A lone aspartate supplies the only charge at this site on tRNA (cytidine(34)-2'-O)-methyltransferase, a surface of helices and loops rich in alanines and other nonpolar residues.

Target sequence: MFHVILVHPEIPPNTGNAIRLAANTGVQLHLVRPLGFELEDAKLRRAGLDYHEWASVQVHDDFAAAIAATGAAADRVFAFTTRGSRLFGAVRFQPGDAFVFGSETAGLPAAIRDGFPEEQRLRLPMRPGQRSLNLSNSVAVTVFEAWRQSGYEGGL

Starting design, a 77-residue minibinder: QKYADEKAKKALEKFEKYLKKFAENPGNILYFYYAAGYFRIIAKLSRKLYKYAKKILKEYYSENPEAFSKFYKKYIQ

Structure prediction before any mutation:
């Protein structure tokens, strides 16, 4: 099982997509406040999520709470950012690894992003001159790459 | 009760581990966040171990105030 941490997510449909992805793949989803929306937001409710999908999400008051809740070793936590020096596919992921993503408009707060060891700051590749991927797409690509490396363990 | 005490002791071990790692490498913000997270867990589970953890934190602060100022302000003051 992998962990996904969304720090300060802003857009309800992106979070709704991540919740469904977590249910589909078995990752543990963590949301770090402040959120740019209420959990009762109508757009989030209309994503069609059932009670079990909602109940599996953990919401934390800050990043410290989320990190401790994952139980991941400090060297198994990876920040995903366009400023990352390593391509995500170059990393051998392991069960229990944690993947950290920032907000849709600002990414990770600079104090958090720049405080990760350089080797733990990863990027998704893009063609030259292109803008960053949508948050939910970034999460999905990352989770499925890590799952592929495990041979899709627990999947059919 | 016995389960809760064991969990608090494990959290203390993790707290001490990451507090030491942070003292040795204050540039790695992950060590700060892990130490802070386990400190919260201790505080919820054991008043005795919480007081002990605060004492440990004060000792680290006295030896390196610059590195530990944010931790001290948030958890001691």
């Amino acid at each position: 099982m992998f962990h996904v941490i969304l720090v300060h997510p802003e857009i309800p449909p992106n979070t709704g997509n991540a919740i469904r992805l977590a249910a589909n793949t078995g990752v543990q989803l963590h949301l770090v406040r402040p959120l740019g929306f209420e959990l009762e937001d109508a757009k989030l409710r209309r994503a069609g999520l059932d009670y079990h999908e909602w109940a599996s999400v953990q919401v934390h008051d800050d990043f410290a709470a989320a990190i401790a809740a994952t139980g991941a070793a400090a060297d198994r936590v990876f920040a995903f950012t366009t400023r990352g020096s390593r391509l995500f596919g170059a990393v051998r992921f392991q069960p229990g690894d944690a993947f950290v993503f920032g907000s849709e408009t600002a990414g990770l707060p600079a104090a958090i992003r720049d405080g990760f060891p350089e080797e733990q700051r990863l990027r998704l590749p893009m063609r030259p001159g292109q803008r960053s991927l949508n948050l939910s797409n970034s999460v999905a690509v990352t989770v499925f790459e890590a799952w592929r490396q495990s041979g899709y363990e627990g999947g059919l | 009760q016995k389960y809760a005490d064991e969990k608090a002791k494990k959290a203390l071990e993790k707290f001490e581990k990451y507090l030491k790692k942070f003292a040795e490498n204050p540039g790695n913000i992950l060590y700060f966040y892990y130490a802070a997270g386990y400190f919260r867990i201790i505080a919820k589970l054991s008043r005795k171990l919480y007081k002990y953890a605060k004492k440990i934190l004060k000792e680290y602060y006295s030896e390196n105030p610059e590195a530990f100022s944010k931790f001290y302000k948030k958890y001691i003051q």

The binder meets the target mainly through its second helix. All structures and outcomes here come from computation, not experiment. Each variant is made from, and compared with, the best design so far, called the reference. Mutations always name binder residues.

Q: What does Gly27Pro + Tyr33Asp do? Gly27, in a loop, grazes target Gly115, while Tyr33, in the second helix, rests against target Phe63, Ala64 and Ile112.

A: The variant ranks far worse, and no reliable binding arrangement emerges. Charge against a nonpolar patch or a stiffened loop could be responsible, but the mutations cannot be separated.

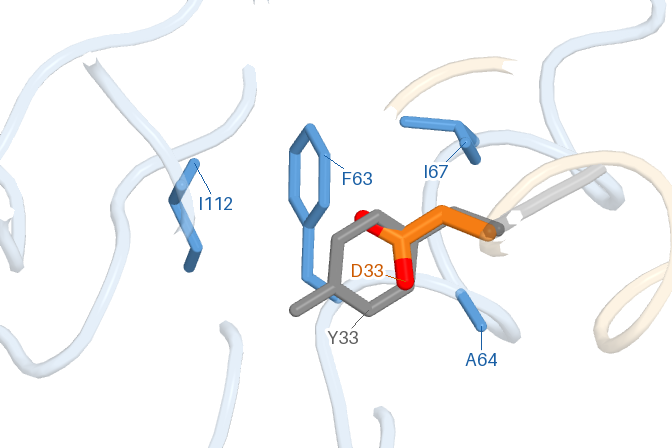
Tyr33Asp near target Phe63, Ala64, Ile67 and Ile112, with the old side chain gray, the new one orange and target residues blue. Here and below, any dashes link polar atoms that lie close in one sampled model; the description keeps to bonds found in a majority of the models.

Q: Arg40, in the second helix, forms a salt bridge with target Asp62. How does Arg40Gln fare?

A: Predicted affinity increases greatly, and this variant becomes the reference. Gln40 hydrogen-bonds to the same aspartate. A shorter, neutral side chain may be cheaper to immobilize and strip of water, though the contacts alone do not explain so large a gain.

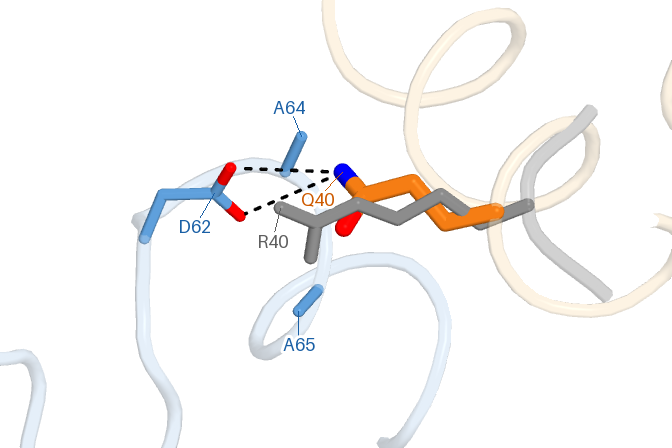
Arg40Gln with target Asp62, Ala64 and Ala65.

Q: What about Tyr31Ile, where the tyrosine lies against Ala74 in a target loop?

A: It ranks worse. Isoleucine only brushes Ala74, binder Asn28 leaves target Pro117, and binder Ile29 loses its backbone hydrogen bond to target Gly115. The broad ring probably helps seat this end of the helix.

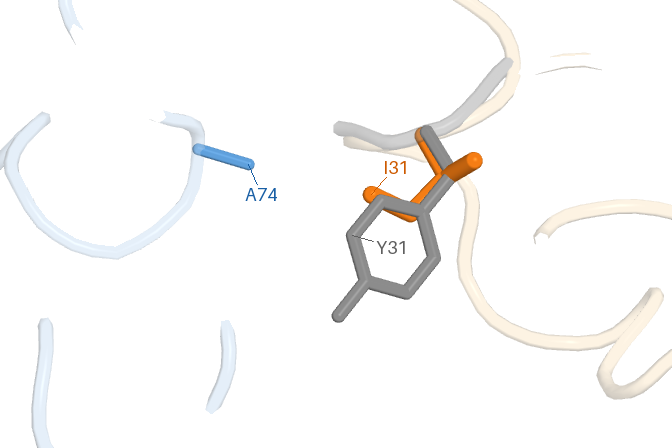
Tyr31Ile beside target Ala74.

Q: Leu30, early in the second helix, contacts target Ala74 and Phe116. What follows from Leu30Ile?

A: Predicted affinity decreases. Ile30 keeps Phe116 but loses Ala74, and binder Asn28 and Ile29 again lose their Pro117 contact and Gly115 hydrogen bond. Binder Tyr34 gains a hydrogen bond to the target's Ala73 backbone, and binder Lys74 a salt bridge to target Asp62, suggesting that the altered shape shifts the binder.

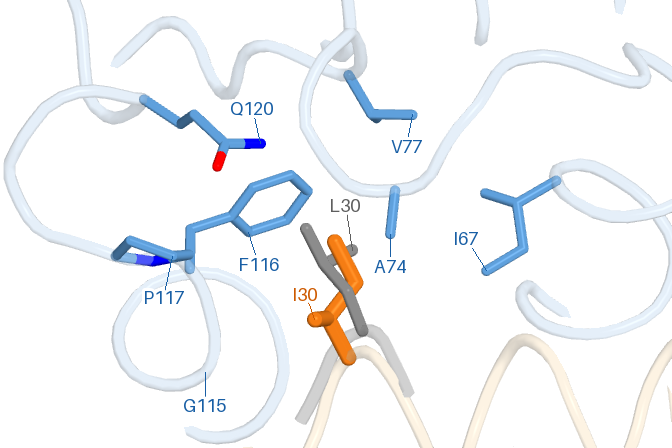
Leu30Ile among target Ala74, Val77, Phe116 and Pro117.

Q: How does Tyr31Glu compare, putting an acid in place of the ring on target Ala74?

A: This one ranks far worse. Glu31 makes no lasting target contact, and the same links to target Pro117 and Gly115 disappear. A charged side chain likely offers little to an alanine's methyl group.

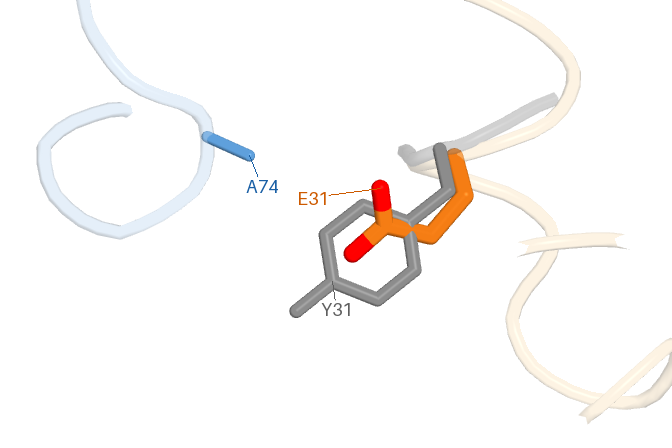
Tyr31Glu beside target Ala74.

Q: Gly37, midway along the second helix, lightly touches target Ala64, Ala65 and Ala68. What happens with Gly37Tyr?

A: Predicted affinity decreases sharply, and the binder finds no convincing placement. The helices probably approach too closely here to admit a ring.

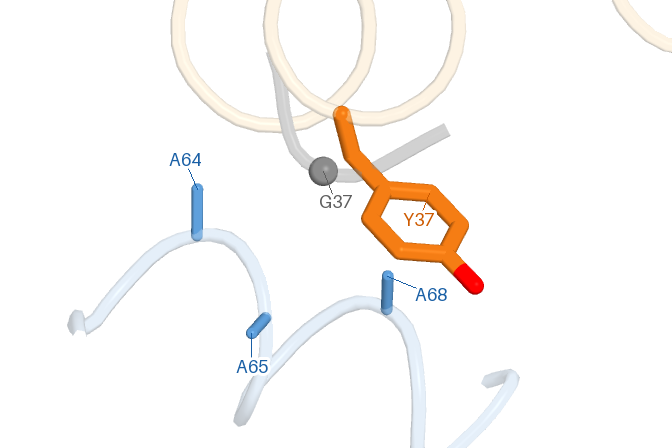
Gly37Tyr facing target Ala64, Ala65 and Ala68.

Q: What comes of Tyr31Trp + Tyr34Lys? Tyr31 meets target Ala74, while Tyr34 covers target Ile67, Ala68, Ala72, Ala73, Ala74 and Val77 and hydrogen-bonds to the Ala72 backbone.

A: The pair ranks far worse. Trp31 still meets Ala74. Lys34 keeps the hydrogen bond but packs against Ala74 alone, and binder Tyr38 leaves target Ala68. Lost nonpolar coverage at position 34 is a plausible cause, although tryptophan may contribute.

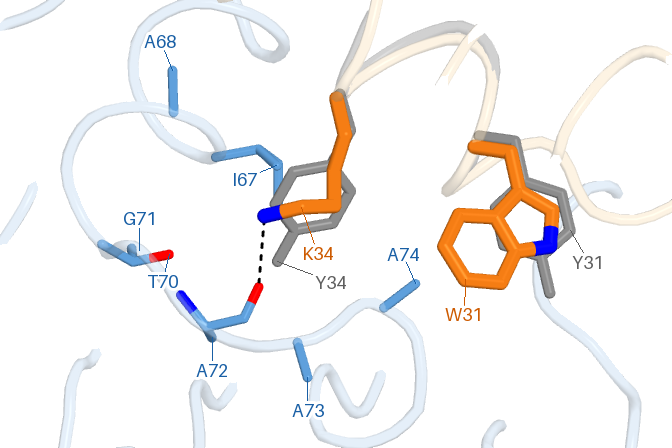
Tyr31Trp + Tyr34Lys with target Ile67, Ala68, Ala72, Ala73 and Ala74.

Q: Tyr33 sits on target Phe63, Ala64 and Ile112, and Tyr38 on target Ala68. How does Tyr33Phe + Tyr38Lys do?

A: A large decrease in predicted affinity follows. Phe33 retains the tyrosine's partners, Lys38 hardly reaches Ala68, and binder Lys74 gains a salt bridge with target Asp62. Uncovering Ala68 may be the cost, but neither mutation is tested alone.

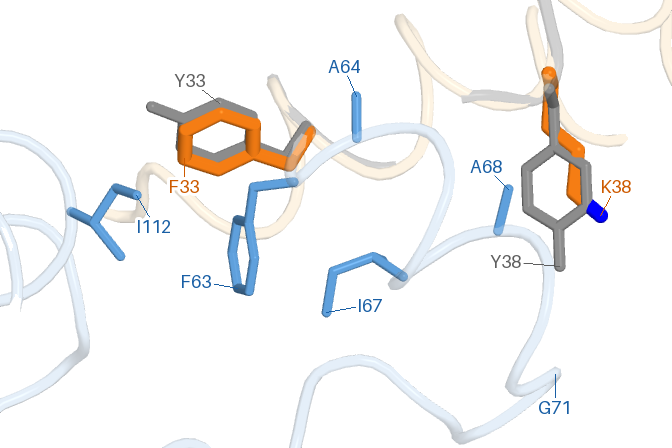
Tyr33Phe + Tyr38Lys with target Phe63, Ala64, Ala68 and Ile112.

Q: And Gly37Asp, at the glycine that skims target Ala64, Ala65 and Ala68?

A: It ranks far worse, with no dependable model of the complex. Since tyrosine fares similarly, crowding seems the shared cause, perhaps compounded here by burying a charge.

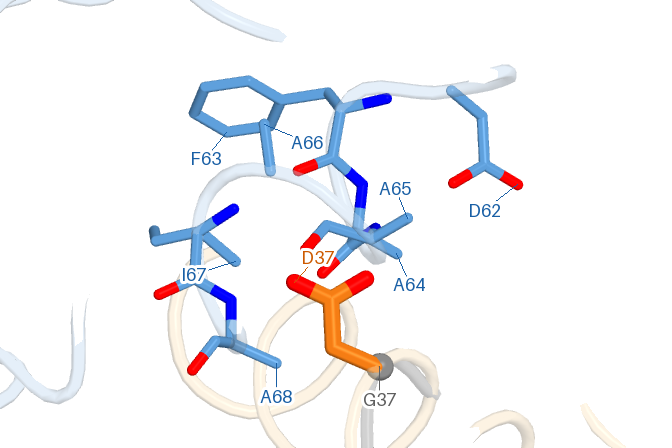
Gly37Asp, laid onto the earlier design's pose, with target Ala64, Ala65 and Ala68.

Q: Ile29 starts the second helix, touching target Gly115 and sharing a backbone hydrogen bond with it. What does Ile29Met change?

A: Predicted affinity increases, making this the reference. Met29 preserves both interactions, while binder Leu30 gains target Pro117 and binder Tyr33 loses target Ile112. Unbranched, flexible methionine may let the helix settle more comfortably.

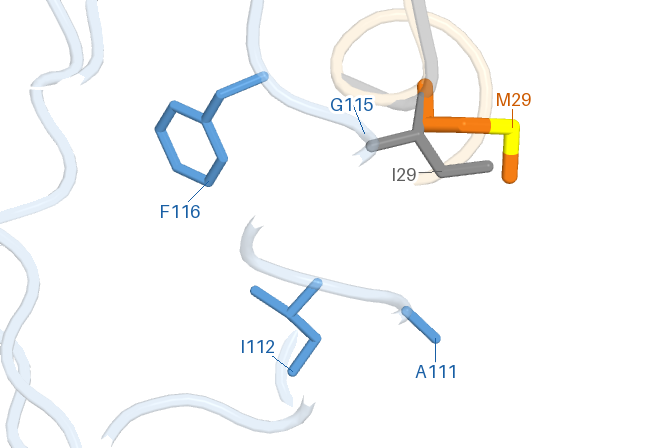
Ile29Met with target Ala111, Ile112, Gly115 and Phe116.

Q: Leu30 now contacts target Ala74, Phe116 and Pro117, and Gln40 hydrogen-bonds to target Asp62. How does Leu30Val + Gln40Arg fare?

A: The combination ranks worse. Val30 keeps Ala74 and Phe116 but loses Pro117, and Arg40 restores the salt bridge. The earlier result at position 40 makes arginine a suspect.

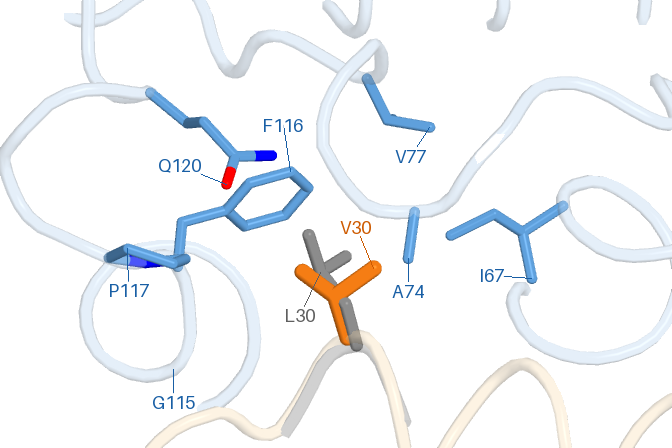
Leu30Val among target Ala74, Val77, Phe116 and Pro117.

Q: What does Leu30Val do alone, replacing the leucine on target Ala74, Phe116 and Pro117?

A: Predicted affinity is about unchanged, and the reference stays. Valine again loses Pro117, while binder Tyr18 gains target Ala74. A smaller nonpolar residue seems tolerable, which points to arginine in the preceding pair. Why valine is tolerated when isoleucine was not, in an earlier reference, remains unclear.

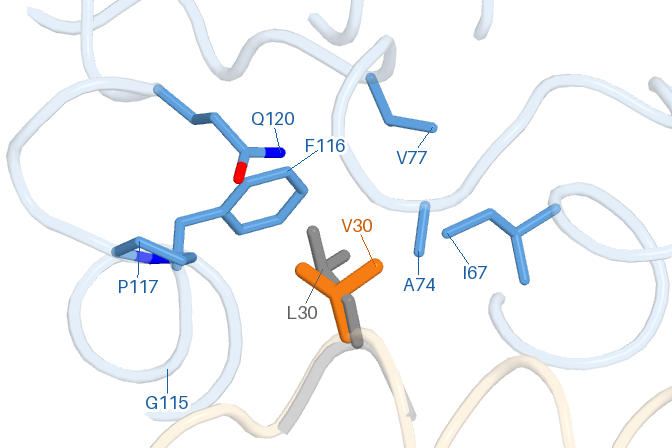
Leu30Val with target Ala74, Phe116 and Pro117.

Q: What about Tyr34Gln + Gln40Asn? Tyr34 spans target Ile67, Ala68, Ala74 and Val77 and hydrogen-bonds to the Ala72 backbone, while Gln40 bonds to target Asp62.

A: This variant ranks far worse. Gln34 keeps the hydrogen bond but packs only against Ile67, Asn40 scarcely reaches Asp62, and binder Leu30 gains target Val77. Reduced nonpolar coverage, shorter reach or both could account for it.

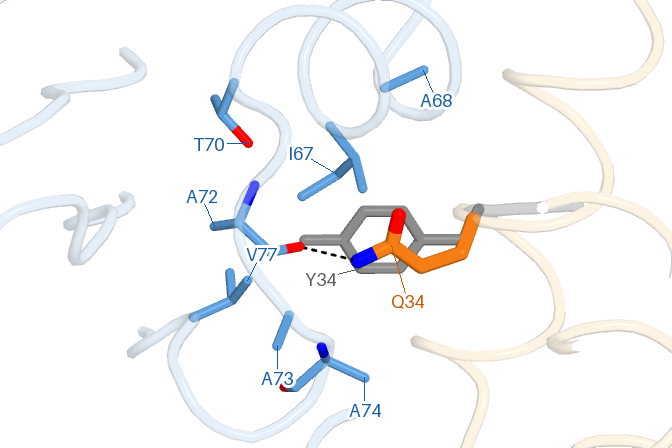
Tyr34Gln with target Ile67, Ala68, Ala72, Ala74 and Val77.

Q: How does Leu30Phe fare in the spot that leucine fills between target Ala74, Phe116 and Pro117?

A: Predicted affinity decreases steeply, and no trustworthy pose is found. The rigid ring is probably too bulky for a space that accepts leucine or valine.

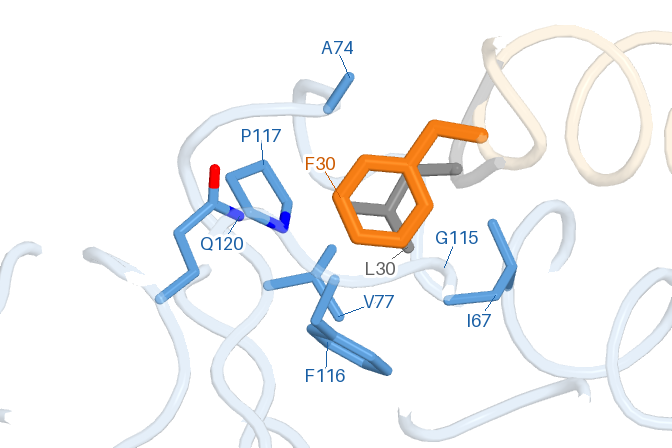
Leu30Phe among target Ala74, Val77, Phe116 and Pro117.

Q: Tyr18, in the first helix, only brushes target Ala72, Ala73 and Ala74. What does Tyr18Leu do?

A: It ranks level with the reference and is not kept. Leu18 has no persistent target contact, suggesting that this peripheral position contributes little.

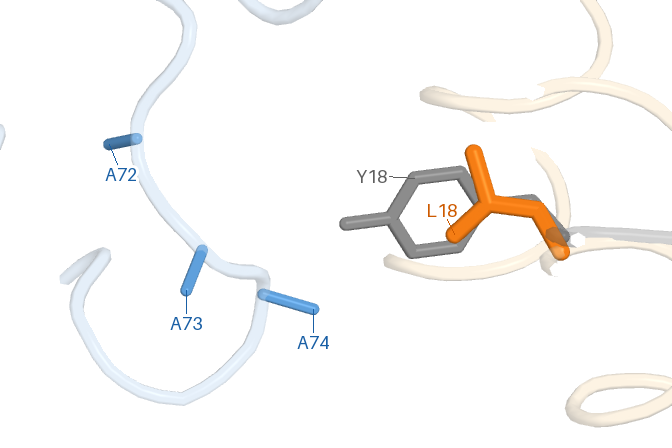
Tyr18Leu near target Ala72, Ala73 and Ala74.

Q: What follows from Tyr34Phe + Asn64His? Tyr34 lies on target Ile67, Ala68, Ala74 and Val77 and hydrogen-bonds to the Ala72 backbone, whereas binder Asn64, in a loop, has no regular target contact.

A: The variant ranks better and becomes the reference. Phe34 gives up the hydrogen bond but adds packing against Ala72 and Ala73. Binder Tyr18 gains target Ala74, and binder Leu30 gains target Val77. His64 also lacks regular contact, so a snugger ring is the likelier explanation, though it is not isolated.

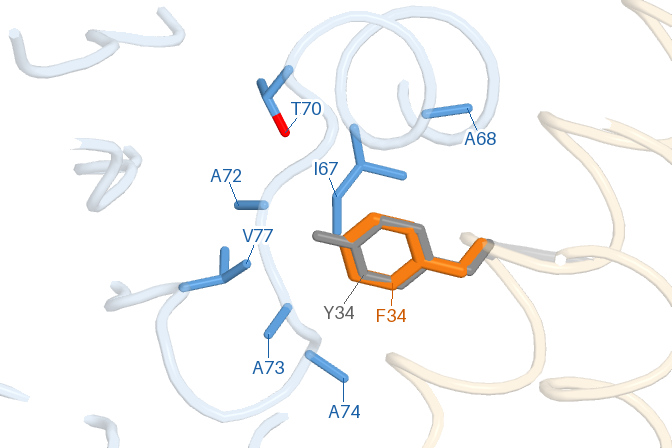
Tyr34Phe with target Ile67, Ala68, Ala72, Ala73, Ala74 and Val77.

Q: What does Gln40Arg do alone, replacing the glutamine that hydrogen-bonds to target Asp62?

A: Predicted affinity decreases, so glutamine stays. Arg40 forms the salt bridge again, yet as before, pairing charges here apparently does not repay the cost of accommodating arginine.

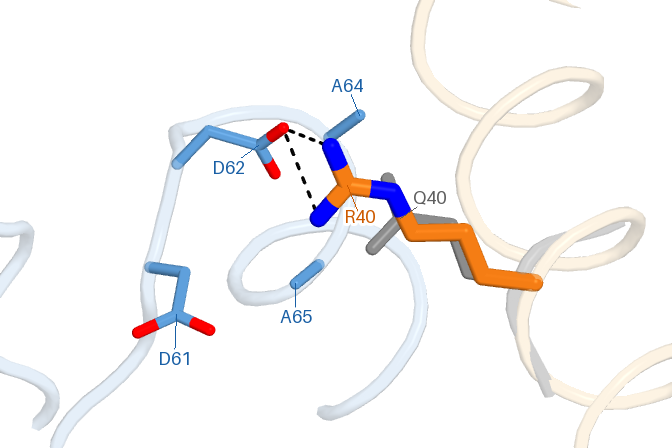
Gln40Arg with target Asp61, Asp62, Ala64 and Ala65.

The best design overall carries Ile29Met + Tyr34Phe + Arg40Gln + Asn64His. It ranks far better than the start, and its interface is predicted with confidence.

Final sequence: QKYADEKAKKALEKFEKYLKKFAENPGNMLYFYFAAGYFQIIAKLSRKLYKYAKKILKEYYSEHPEAFSKFYKKYIQ

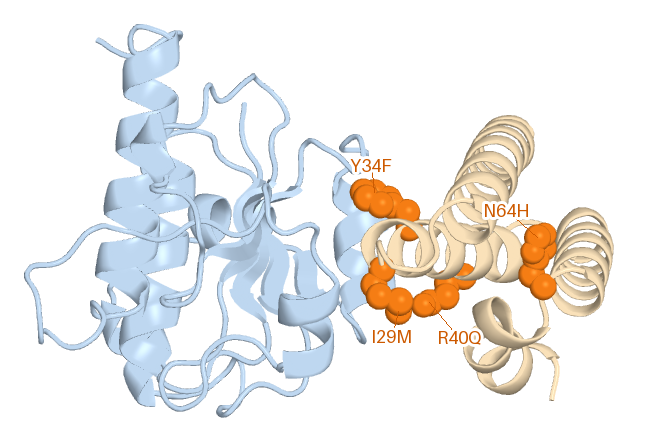
The whole final complex, with the target pale blue, the binder pale orange and side chains that differ from the start as orange spheres.

For this target, the predictions favor a closely seated, largely nonpolar helix. Binder position 29 prefers methionine to isoleucine, its backbone bonded to target Gly115. Position 30 suits leucine or valine against target Phe116, and position 31 favors tyrosine on target Ala74. The best design also places aromatic rings at 33, on target Phe63 and Ala64, at 34, across target Ile67, Ala68, Ala72 to Ala74 and Val77, and at 38, on target Ala68, although these positions were changed only in pairs. Glycine at 37 appears to allow the close approach. Opposite target Asp62, position 40 does best with neutral glutamine, while binder Lys74 supplies a salt bridge.

The predictions discourage tyrosine or aspartate at 37, phenylalanine or isoleucine at 30, isoleucine or glutamate at 31, arginine at 40 and, more tentatively, charged or polar replacements for the rings at 33, 34 and 38.